Nanobody substitutions against a bacterial FeoA-like domain

The site on this bacterial ferrous iron transporter FeoA-like domain-containing protein poses a mixed chemical problem. Small hydrophobic residues and exposed backbone lie among charges of both signs, so a binder must cover the nonpolar surface while finding partners for any polar groups it shields from water. All structures and binding outcomes here are computed rather than measured.

Target sequence: MRPLSMVPSGTEVVIVEIRGGWRSAKRLQDMGLLPGVRLRVINNMGRAPILIELNNSKLAIGRGLAQKVIVR

Starting nanobody: EVQLVESGGGLVQAGGSLRLSCAASGSTENTLVQRWYRQAPGKQRELVASITRSGRTYYVDSVKGRFTISRDNAENTLYLQMNSLKPEDTAVYYCWDLQDLGPITEYWGQGTQVTVSS

The two are predicted to dock like this:
Amino acid sequence: MRPLSMVPSGTEVVIVEIRGGWRSAKRLQDMGLLPGVRLRVINNMGRAPILIELNNSKLAIGRGLAQKVIVR
Amino acid sequence: EVQLVESGGGLVQAGGSLRLSCAASGSTENTLVQRWYRQAPGKQRELVASITRSGRTYYVDSVKGRFTISRDNAENTLYLQMNSLKPEDTAVYYCWDLQDLGPITEYWGQGTQVTVSS
């Protein structure tokens, strides 16, 4: 298990846990990111936001928030 | 392989309470996440609540403060305590278990009917 911020481009993962307070969890939930959700990392390079694919849609997530998303 | 069986549904007056149970047969040691879903007539199945392996819980806004998801690991049973029920809570409620068996595998229960009358 590892933070979403450390997942290489092209990798499919499932969210297993959210680390952080209720505000971070609410922000993630509002974006459709909660435990049990599957996603694919499209692009994870440098300091840029991480681009993911979720339900055939693309979404950018900041690295600080991505560090709180634990995936398998 | 696991089999999930829901119980505790029924007919209840608005403002009342019900407790749903989901008994798991077989091993749940590989469970990553468990959820309750519901499906009202003519609508898509929707998430109600989730609980992680660590016990962290998540709820949709429409049930927050009224519903509580919990788990008894000794009995391999997932619960949904539903309080302050409204007619709009009327649906078939489904238990869901996501497991890491190598492949990530979803298991669904057969559902239990909850009907809330005015």
């Amino acid at each position: 298990m590892r933070p979403l911020s450390m997942v290489p481009s092209g990798t499919e993962v499932v969210i297993v846990e959210i680390r952080g307070g209720w505000r971070s969890a609410k922000r993630l939930q509002d974006m459709g990111l909660l435990p049990g959700v599957r996603l694919r990392v499209i692009n994870n390079m440098g300091r840029a936001p991480i681009l993911i694919e979720l339900n055939n849609s693309k979404l950018a997530i900041g690295r600080g928030l991505a560090q709180k998303v634990i995936v398998r | 392989e696991v089999q999930l069986v829901e119980s505790g549904g029924g007919l209840v007056q608005a403002g009342g309470s019900l407790r749903l149970s989901c008994a798991a047969s077989g091993s749940t040691e590989n469970t990553l996440v468990q959820r309750w879903y519901r499906q009202a007539p003519g609508k898509q199945r929707e998430l109600v609540a989730s609980i992680t392996r660590s016990g962290r819980t998540y709820y949709v806004d429409s049930v927050k403060g009224r519903f509580t998801i919990s788990r008894d690991n000794a009995e391999n049973t997932l619960y949904l305590q539903m309080n302050s029920l409204k007619p709009e809570d009327t649906a078939v409620y489904y238990c869901w278990d996501l497991q890491d068996l190598g492949p990530i595998t979803e298991y669904w229960g057969q559902g239990t009917q909850v009907t809330v009358s005015s």

Numbering is sequential along each chain, with no antibody scheme, and residues are the binder's unless marked as the target's. Each design is built on and compared with the baseline, the best design so far.

1. The p.Leu32Met, p.Arg56Leu, p.Tyr59Gln form is predicted to grip the target far less tightly. In the baseline, CDR1 Leu32 rests on target Val16, CDR2 Arg56 hydrogen-bonds to the backbone of target Ile18 and Gly20, and the Tyr59 backbone bonds to target Gln29. Leucine's side chain cannot donate hydrogen bonds, which may matter, but the variant has no reliable pose to inspect.

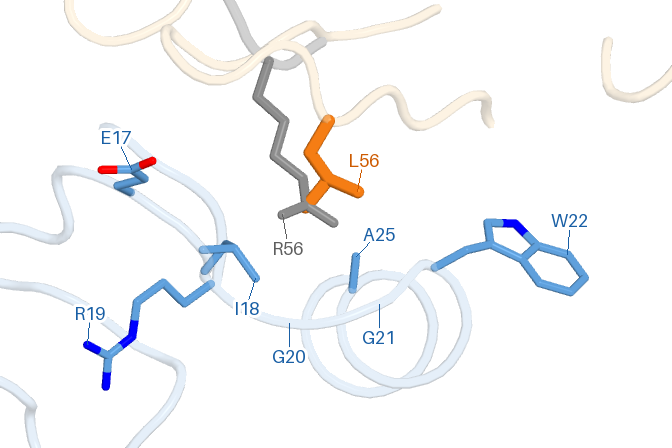
The p.Arg56Leu substitution near target Ile18 and Gly20, with the old side chain gray, the new one orange and target residues blue. Dashes in these pictures mark polar contacts in a single prediction; the description keeps to bonds found in a majority of the models.

2. Variant p.Ser54Lys, p.Arg56Gln, p.Glu106Lys behaves in the model as a compromised binder. CDR2 Ser54 ordinarily bonds to target Glu17, and CDR3 Glu106 forms a salt bridge with target Arg38. The new contacts are uncertain. Lys106 could repel that arginine, and Gln56 may fall short of the backbone that Arg56 reaches.

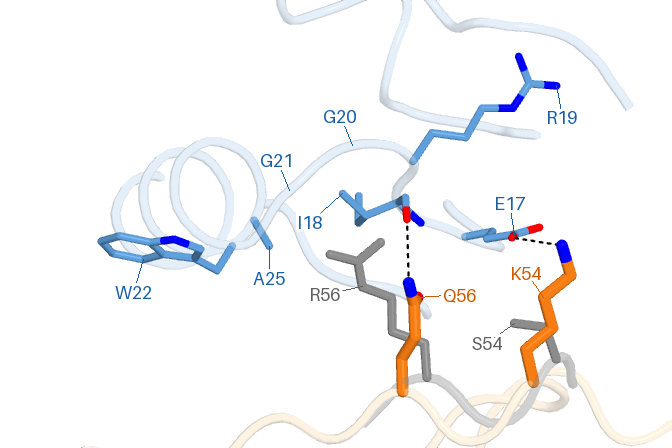
The p.Arg56Gln and p.Ser54Lys substitutions near target Glu17, Ile18 and Gly20.

3. Modelling says p.Leu98Asn with p.Gly102Ala greatly weakens the interface. Both positions lie in CDR3, where Leu98 only grazes target Val14, Gly36 and Arg38, and Gly102 brushes target Arg72. Such light contacts do not explain the loss, and the variant cannot be placed with confidence.

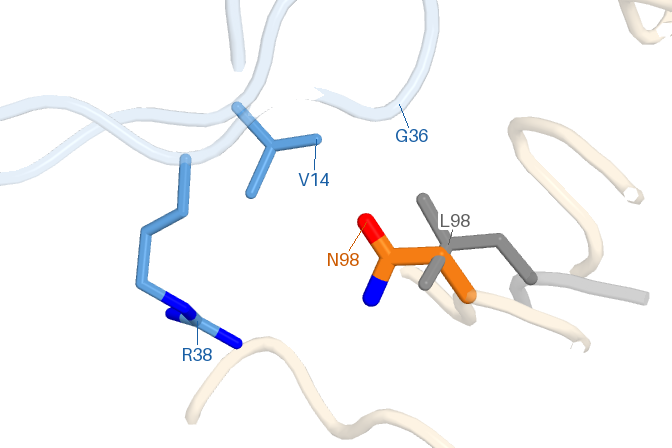
The p.Leu98Asn substitution beside target Val14, Gly36 and Arg38.

4. Combining p.Leu32Arg, p.Arg35Ser and p.Ile104Ala likely makes a much looser binder. Leu32 and CDR3 Ile104 normally cover target strand residues Val16 and Val14, while CDR1 Arg35 bonds to the backbone of target Pro35 and lies against target Gly36. No dependable pose emerges. Putting a charge on a hydrophobic patch and shortening the other side chains plausibly undermines this coverage.

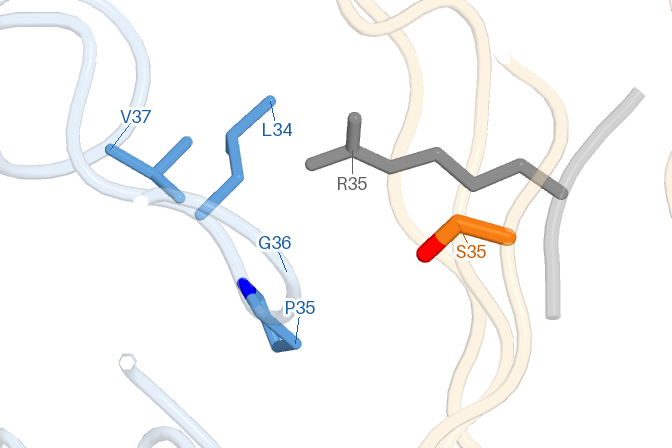
The p.Arg35Ser substitution beside target Pro35 and Gly36.

5. Upon p.Arg35Lys, p.Tyr58Leu and p.Leu98Phe, the complex is expected to form less readily. Lys35 keeps the bond to target Pro35 but leaves target Gly36. In CDR2, Leu58 meets target Gln29, whereas tyrosine covers target Ile18 and Pro35. Phe98 settles on target Val14 and Gly36, and Arg56 on target Ile18, yet Ile104 and Val33 lose target Val14 and Gly36 respectively. The new packing seems a poor exchange for the old.

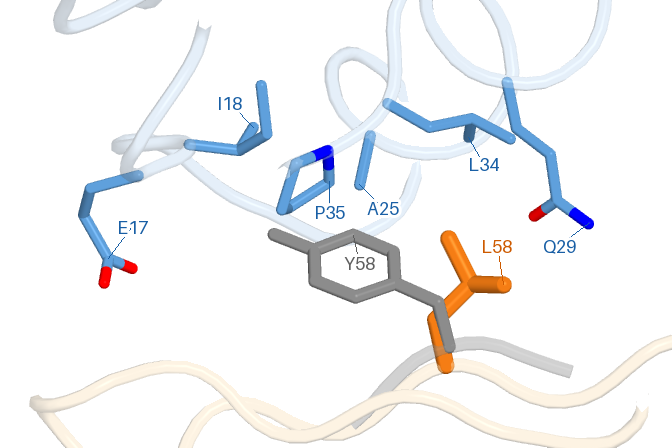
The p.Tyr58Leu substitution near target Ile18, Gln29 and Pro35.

6. For the p.Leu32Phe, p.Val33Ile, p.Asp100Tyr variant, binding probably deteriorates sharply. Baseline Val33, in CDR1, fits against target Pro35 and Gly36, and CDR3 Asp100 pairs with target Arg72. Tyrosine cannot make that salt bridge, and the larger CDR1 residues may crowd the surface, though the variant's placement is unresolved.

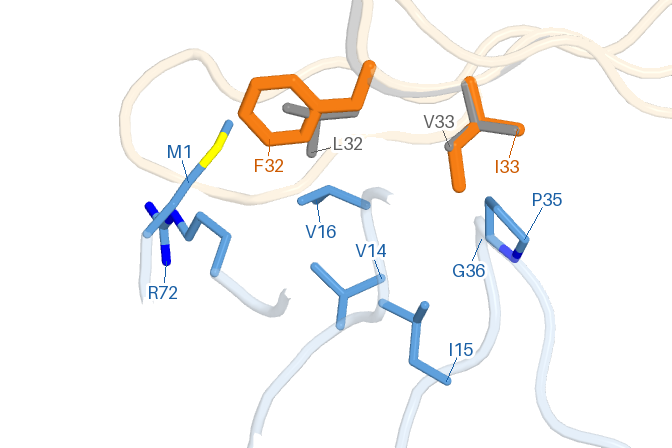
The p.Val33Ile and p.Leu32Phe substitutions, overlaid on the baseline pose, near target Val16, Pro35 and Gly36.

7. The p.Arg35Ala, p.Ser54Asp, p.Tyr58Lys form is predicted to hold the target far less tightly. Its geometry is uncertain, but each change has a possible cost. Ala35 has no side-chain donor for target Pro35, Asp54 brings negative charge toward target Glu17, and Lys58 replaces a ring on nonpolar surface with a charged chain.

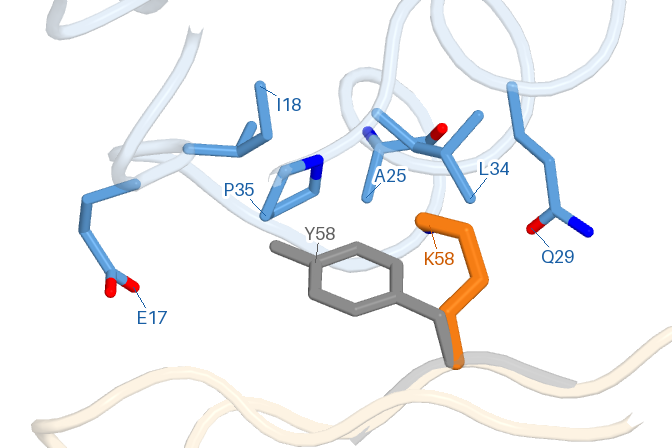
The p.Tyr58Lys substitution, overlaid on the baseline pose, near target Ile18 and Pro35.

8. Variant p.Arg35Met, p.Arg56Thr behaves computationally as a severely compromised binder. Both arginines bond to target backbone, at Pro35 and at Ile18 and Gly20 respectively. Methionine offers length without a donor, and threonine has little reach. With no trustworthy pose, these remain possible explanations.

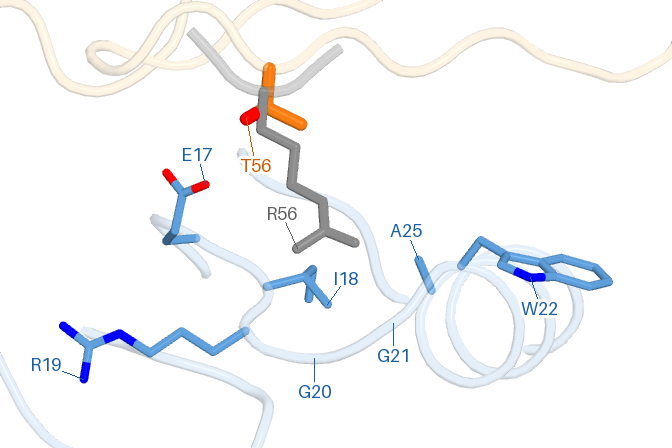
The p.Arg56Thr substitution near target Glu17, Ile18 and Gly20.

9. Modelling says p.Leu32Phe, p.Tyr58Ala and p.Glu106Tyr together weaken the interface greatly. The changes enlarge the residue on target Val16, remove the ring over target Ile18 and Pro35, and neutralize the partner of target Arg38. Any could contribute, and the model settles on no clear arrangement.

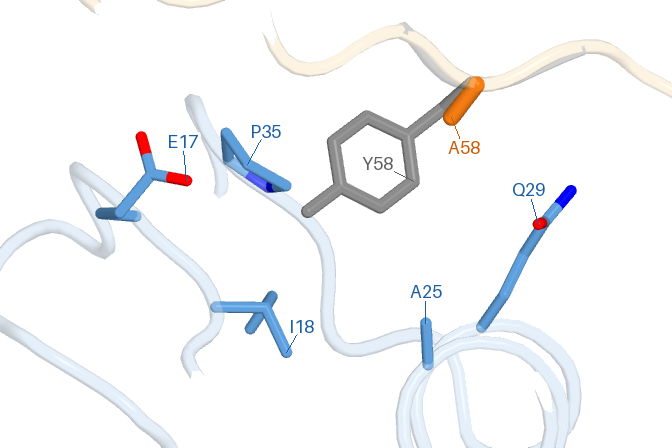
The p.Tyr58Ala substitution, overlaid on the baseline pose, near target Ile18 and Pro35.

10. Combining p.Arg35Gln, p.Arg56Asn and p.Gly102Glu likely makes a tighter binder. Gln35 keeps the bond to target Pro35 without a charge, though not the contact with target Gly36. Asn56 trades the target backbone for target Glu17, and Glu102 forms a salt bridge with target Arg72. Val33 shifts from target Gly36 to Val16, the Leu101 backbone bonds to target Arg72, and framework Asp61 loses its salt bridge to target Lys26. Less positive charge may suit this arginine-bearing site, but no single substitution can be credited. All three enter the baseline.

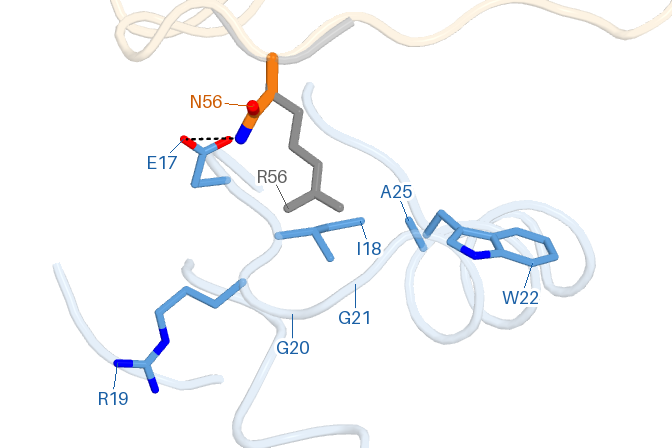
The p.Arg56Asn substitution near target Glu17, Ile18 and Gly20.

11. Upon p.Trp96Gln and p.Glu102Trp, the complex is expected to form far less readily. In the new baseline, CDR3 Trp96 lies against target Gly36, whose lack of a side chain lets a ring approach closely. Losing that ring, the Glu102 salt bridge or both may be responsible, although the new contacts cannot be read reliably.

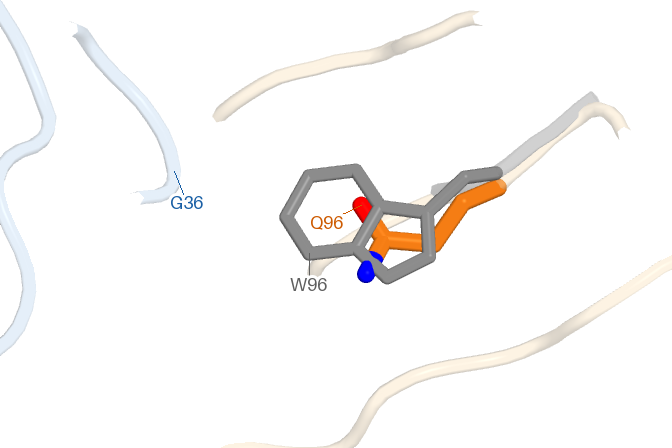
The p.Trp96Gln substitution beside target Gly36.

12. For the p.Leu32Ile, p.Tyr58Phe variant, binding probably deteriorates markedly. Leu32 now touches target Met1, Val16 and Arg72, and Tyr58 covers target Pro35. The changes merely move a branch point and remove a hydroxyl, yet no convincing pose remains. Exact shape may matter, but the contacts do not explain so large an effect.

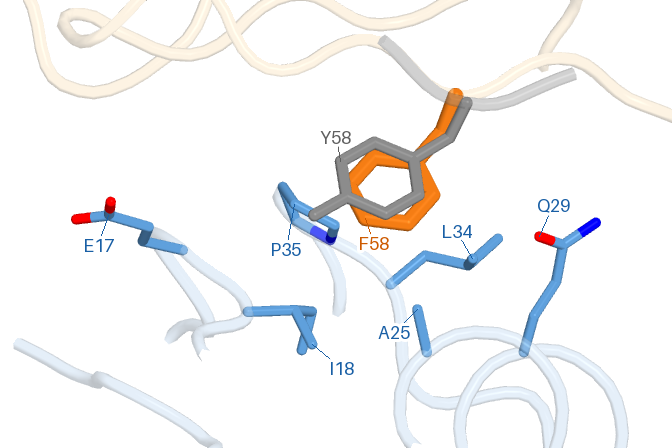
The p.Tyr58Phe substitution near target Leu34 and Pro35.

13. The p.Leu32Ile, p.Gln35Arg, p.Glu102Gly form is predicted to grip much less tightly. It restores two starting residues, removing the Glu102 partner of target Arg72, and its pose is indeterminate. Isoleucine recurs from design 12, which suggests a poor fit near target Val16 without isolating it.

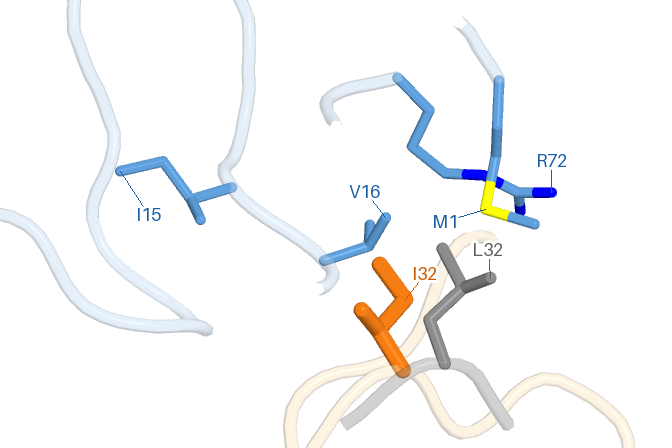
The p.Leu32Ile substitution among target Met1, Val16 and Arg72.

14. Variant p.Gln35Arg, p.Asn56Arg, p.Leu101Asn behaves in the model as a poorer binder. Arg35 keeps the bond to target Pro35 and regains target Gly36, while Arg56 leaves target Glu17 for target Ile18 and Gly20. CDR3 Asn101 loses the backbone bond to target Arg72. Asp61 recovers target Lys26 and Val33 returns from target Val16 to Gly36, but Trp96 and Leu98 lose target Gly36 and Val14 respectively. The arginines may gain their contacts at the expense of nearby packing.

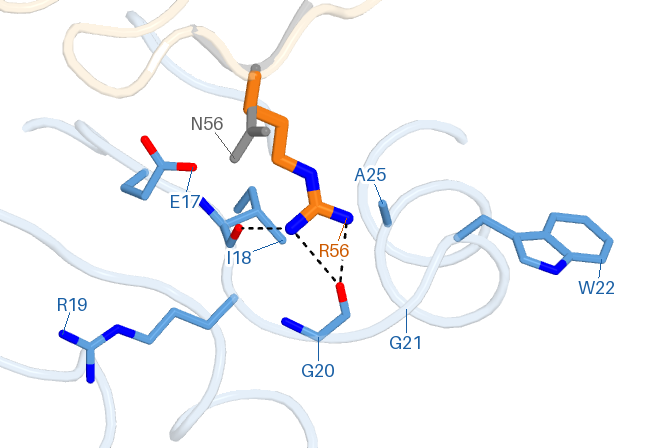
The p.Asn56Arg substitution near target Glu17, Ile18 and Gly20.

15. Modelling says p.Asp100Glu, p.Leu101Tyr and p.Glu106Asp together weaken the interface. Glu100 and Asp106 keep the salt bridges to target Arg72 and Arg38 respectively. Tyr101 makes no lasting contact, and Glu102 separates from target Arg72. Preserving charge appears insufficient, perhaps because side-chain length and bulk also shape CDR3.

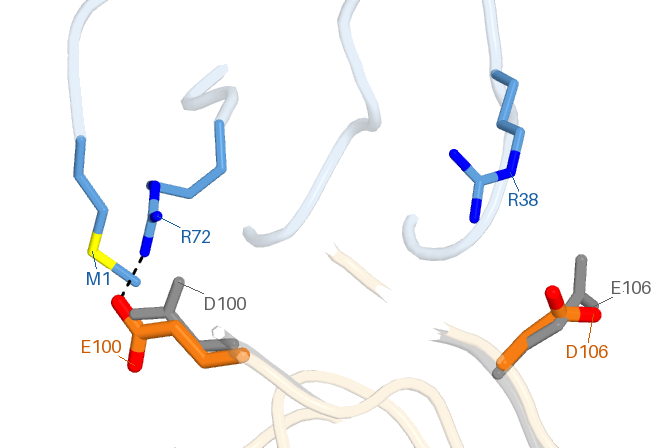
The p.Asp100Glu and p.Glu106Asp substitutions near target Arg38 and Arg72.

16. Combining p.Ser50Gly and p.Leu101Asn likely makes a tighter binder. CDR2 Ser50 only skims target Pro35, and neither new residue holds a steady contact. Tyr58 gains target Leu34, possibly because glycine makes room, while both the position 101 backbone bond and the Glu102 salt bridge to target Arg72 disappear. The contacts explain the gain poorly, and Asn101 also occurs in the weaker design 14. Both substitutions are carried forward.

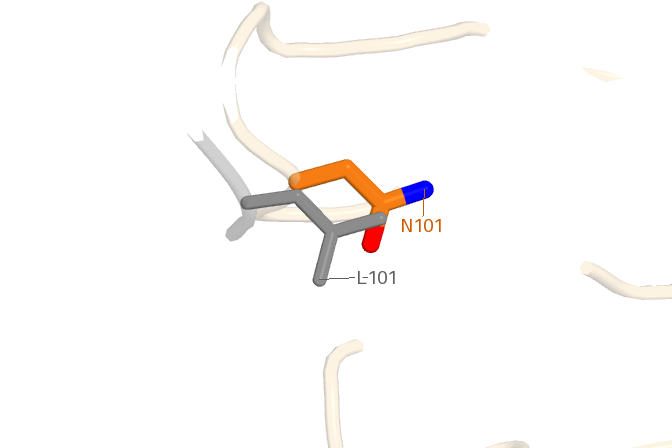
The p.Leu101Asn substitution, with no target residue close enough to draw.

Design 16 is the best overall, carrying p.Arg35Gln, p.Ser50Gly, p.Arg56Asn, p.Leu101Asn and p.Gly102Glu. It is predicted to bind far better than the start, with moderate confidence in its interface.

Final nanobody: EVQLVESGGGLVQAGGSLRLSCAASGSTENTLVQQWYRQAPGKQRELVAGITRSGNTYYVDSVKGRFTISRDNAENTLYLQMNSLKPEDTAVYYCWDLQDNEPITEYWGQGTQVTVSS

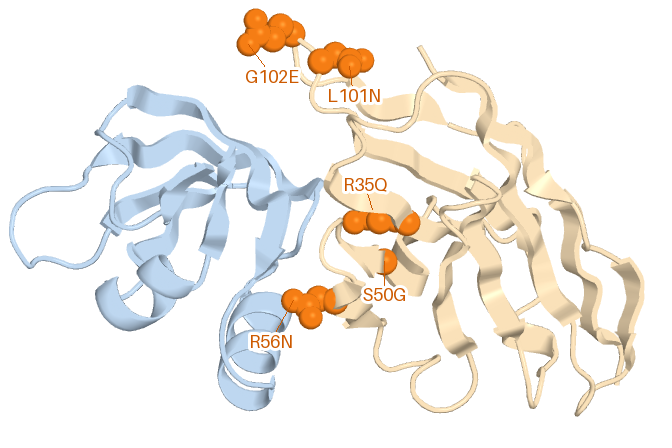
The final complex, with the target pale blue, the binder pale orange and side chains that differ from the start as orange spheres.

The predictions favor close-fitting nonpolar cover: Leu32 and Val33 on target Val16, Ile104 on target Val14, Trp96 on target Gly36, and Tyr58 on target Leu34 and Pro35. They favor neutral hydrogen-bond donors, with Gln35 at the target Pro35 backbone and Thr52, Ser54 and Asn56 around target Glu17. The Tyr59 backbone meets target Gln29. Acids answer the target's bases, Asp100 at target Arg72 and Asp61 at target Lys26, although Lys64 remains near that like charge. The salt bridges from Glu102 and Glu106 are absent from the final interface.

The predictions argue against replacing Leu32 or Tyr58 even conservatively, removing the donor at position 35, restoring both arginines at 35 and 56, or placing like charges together. Because every design combines substitutions, these preferences remain inferences.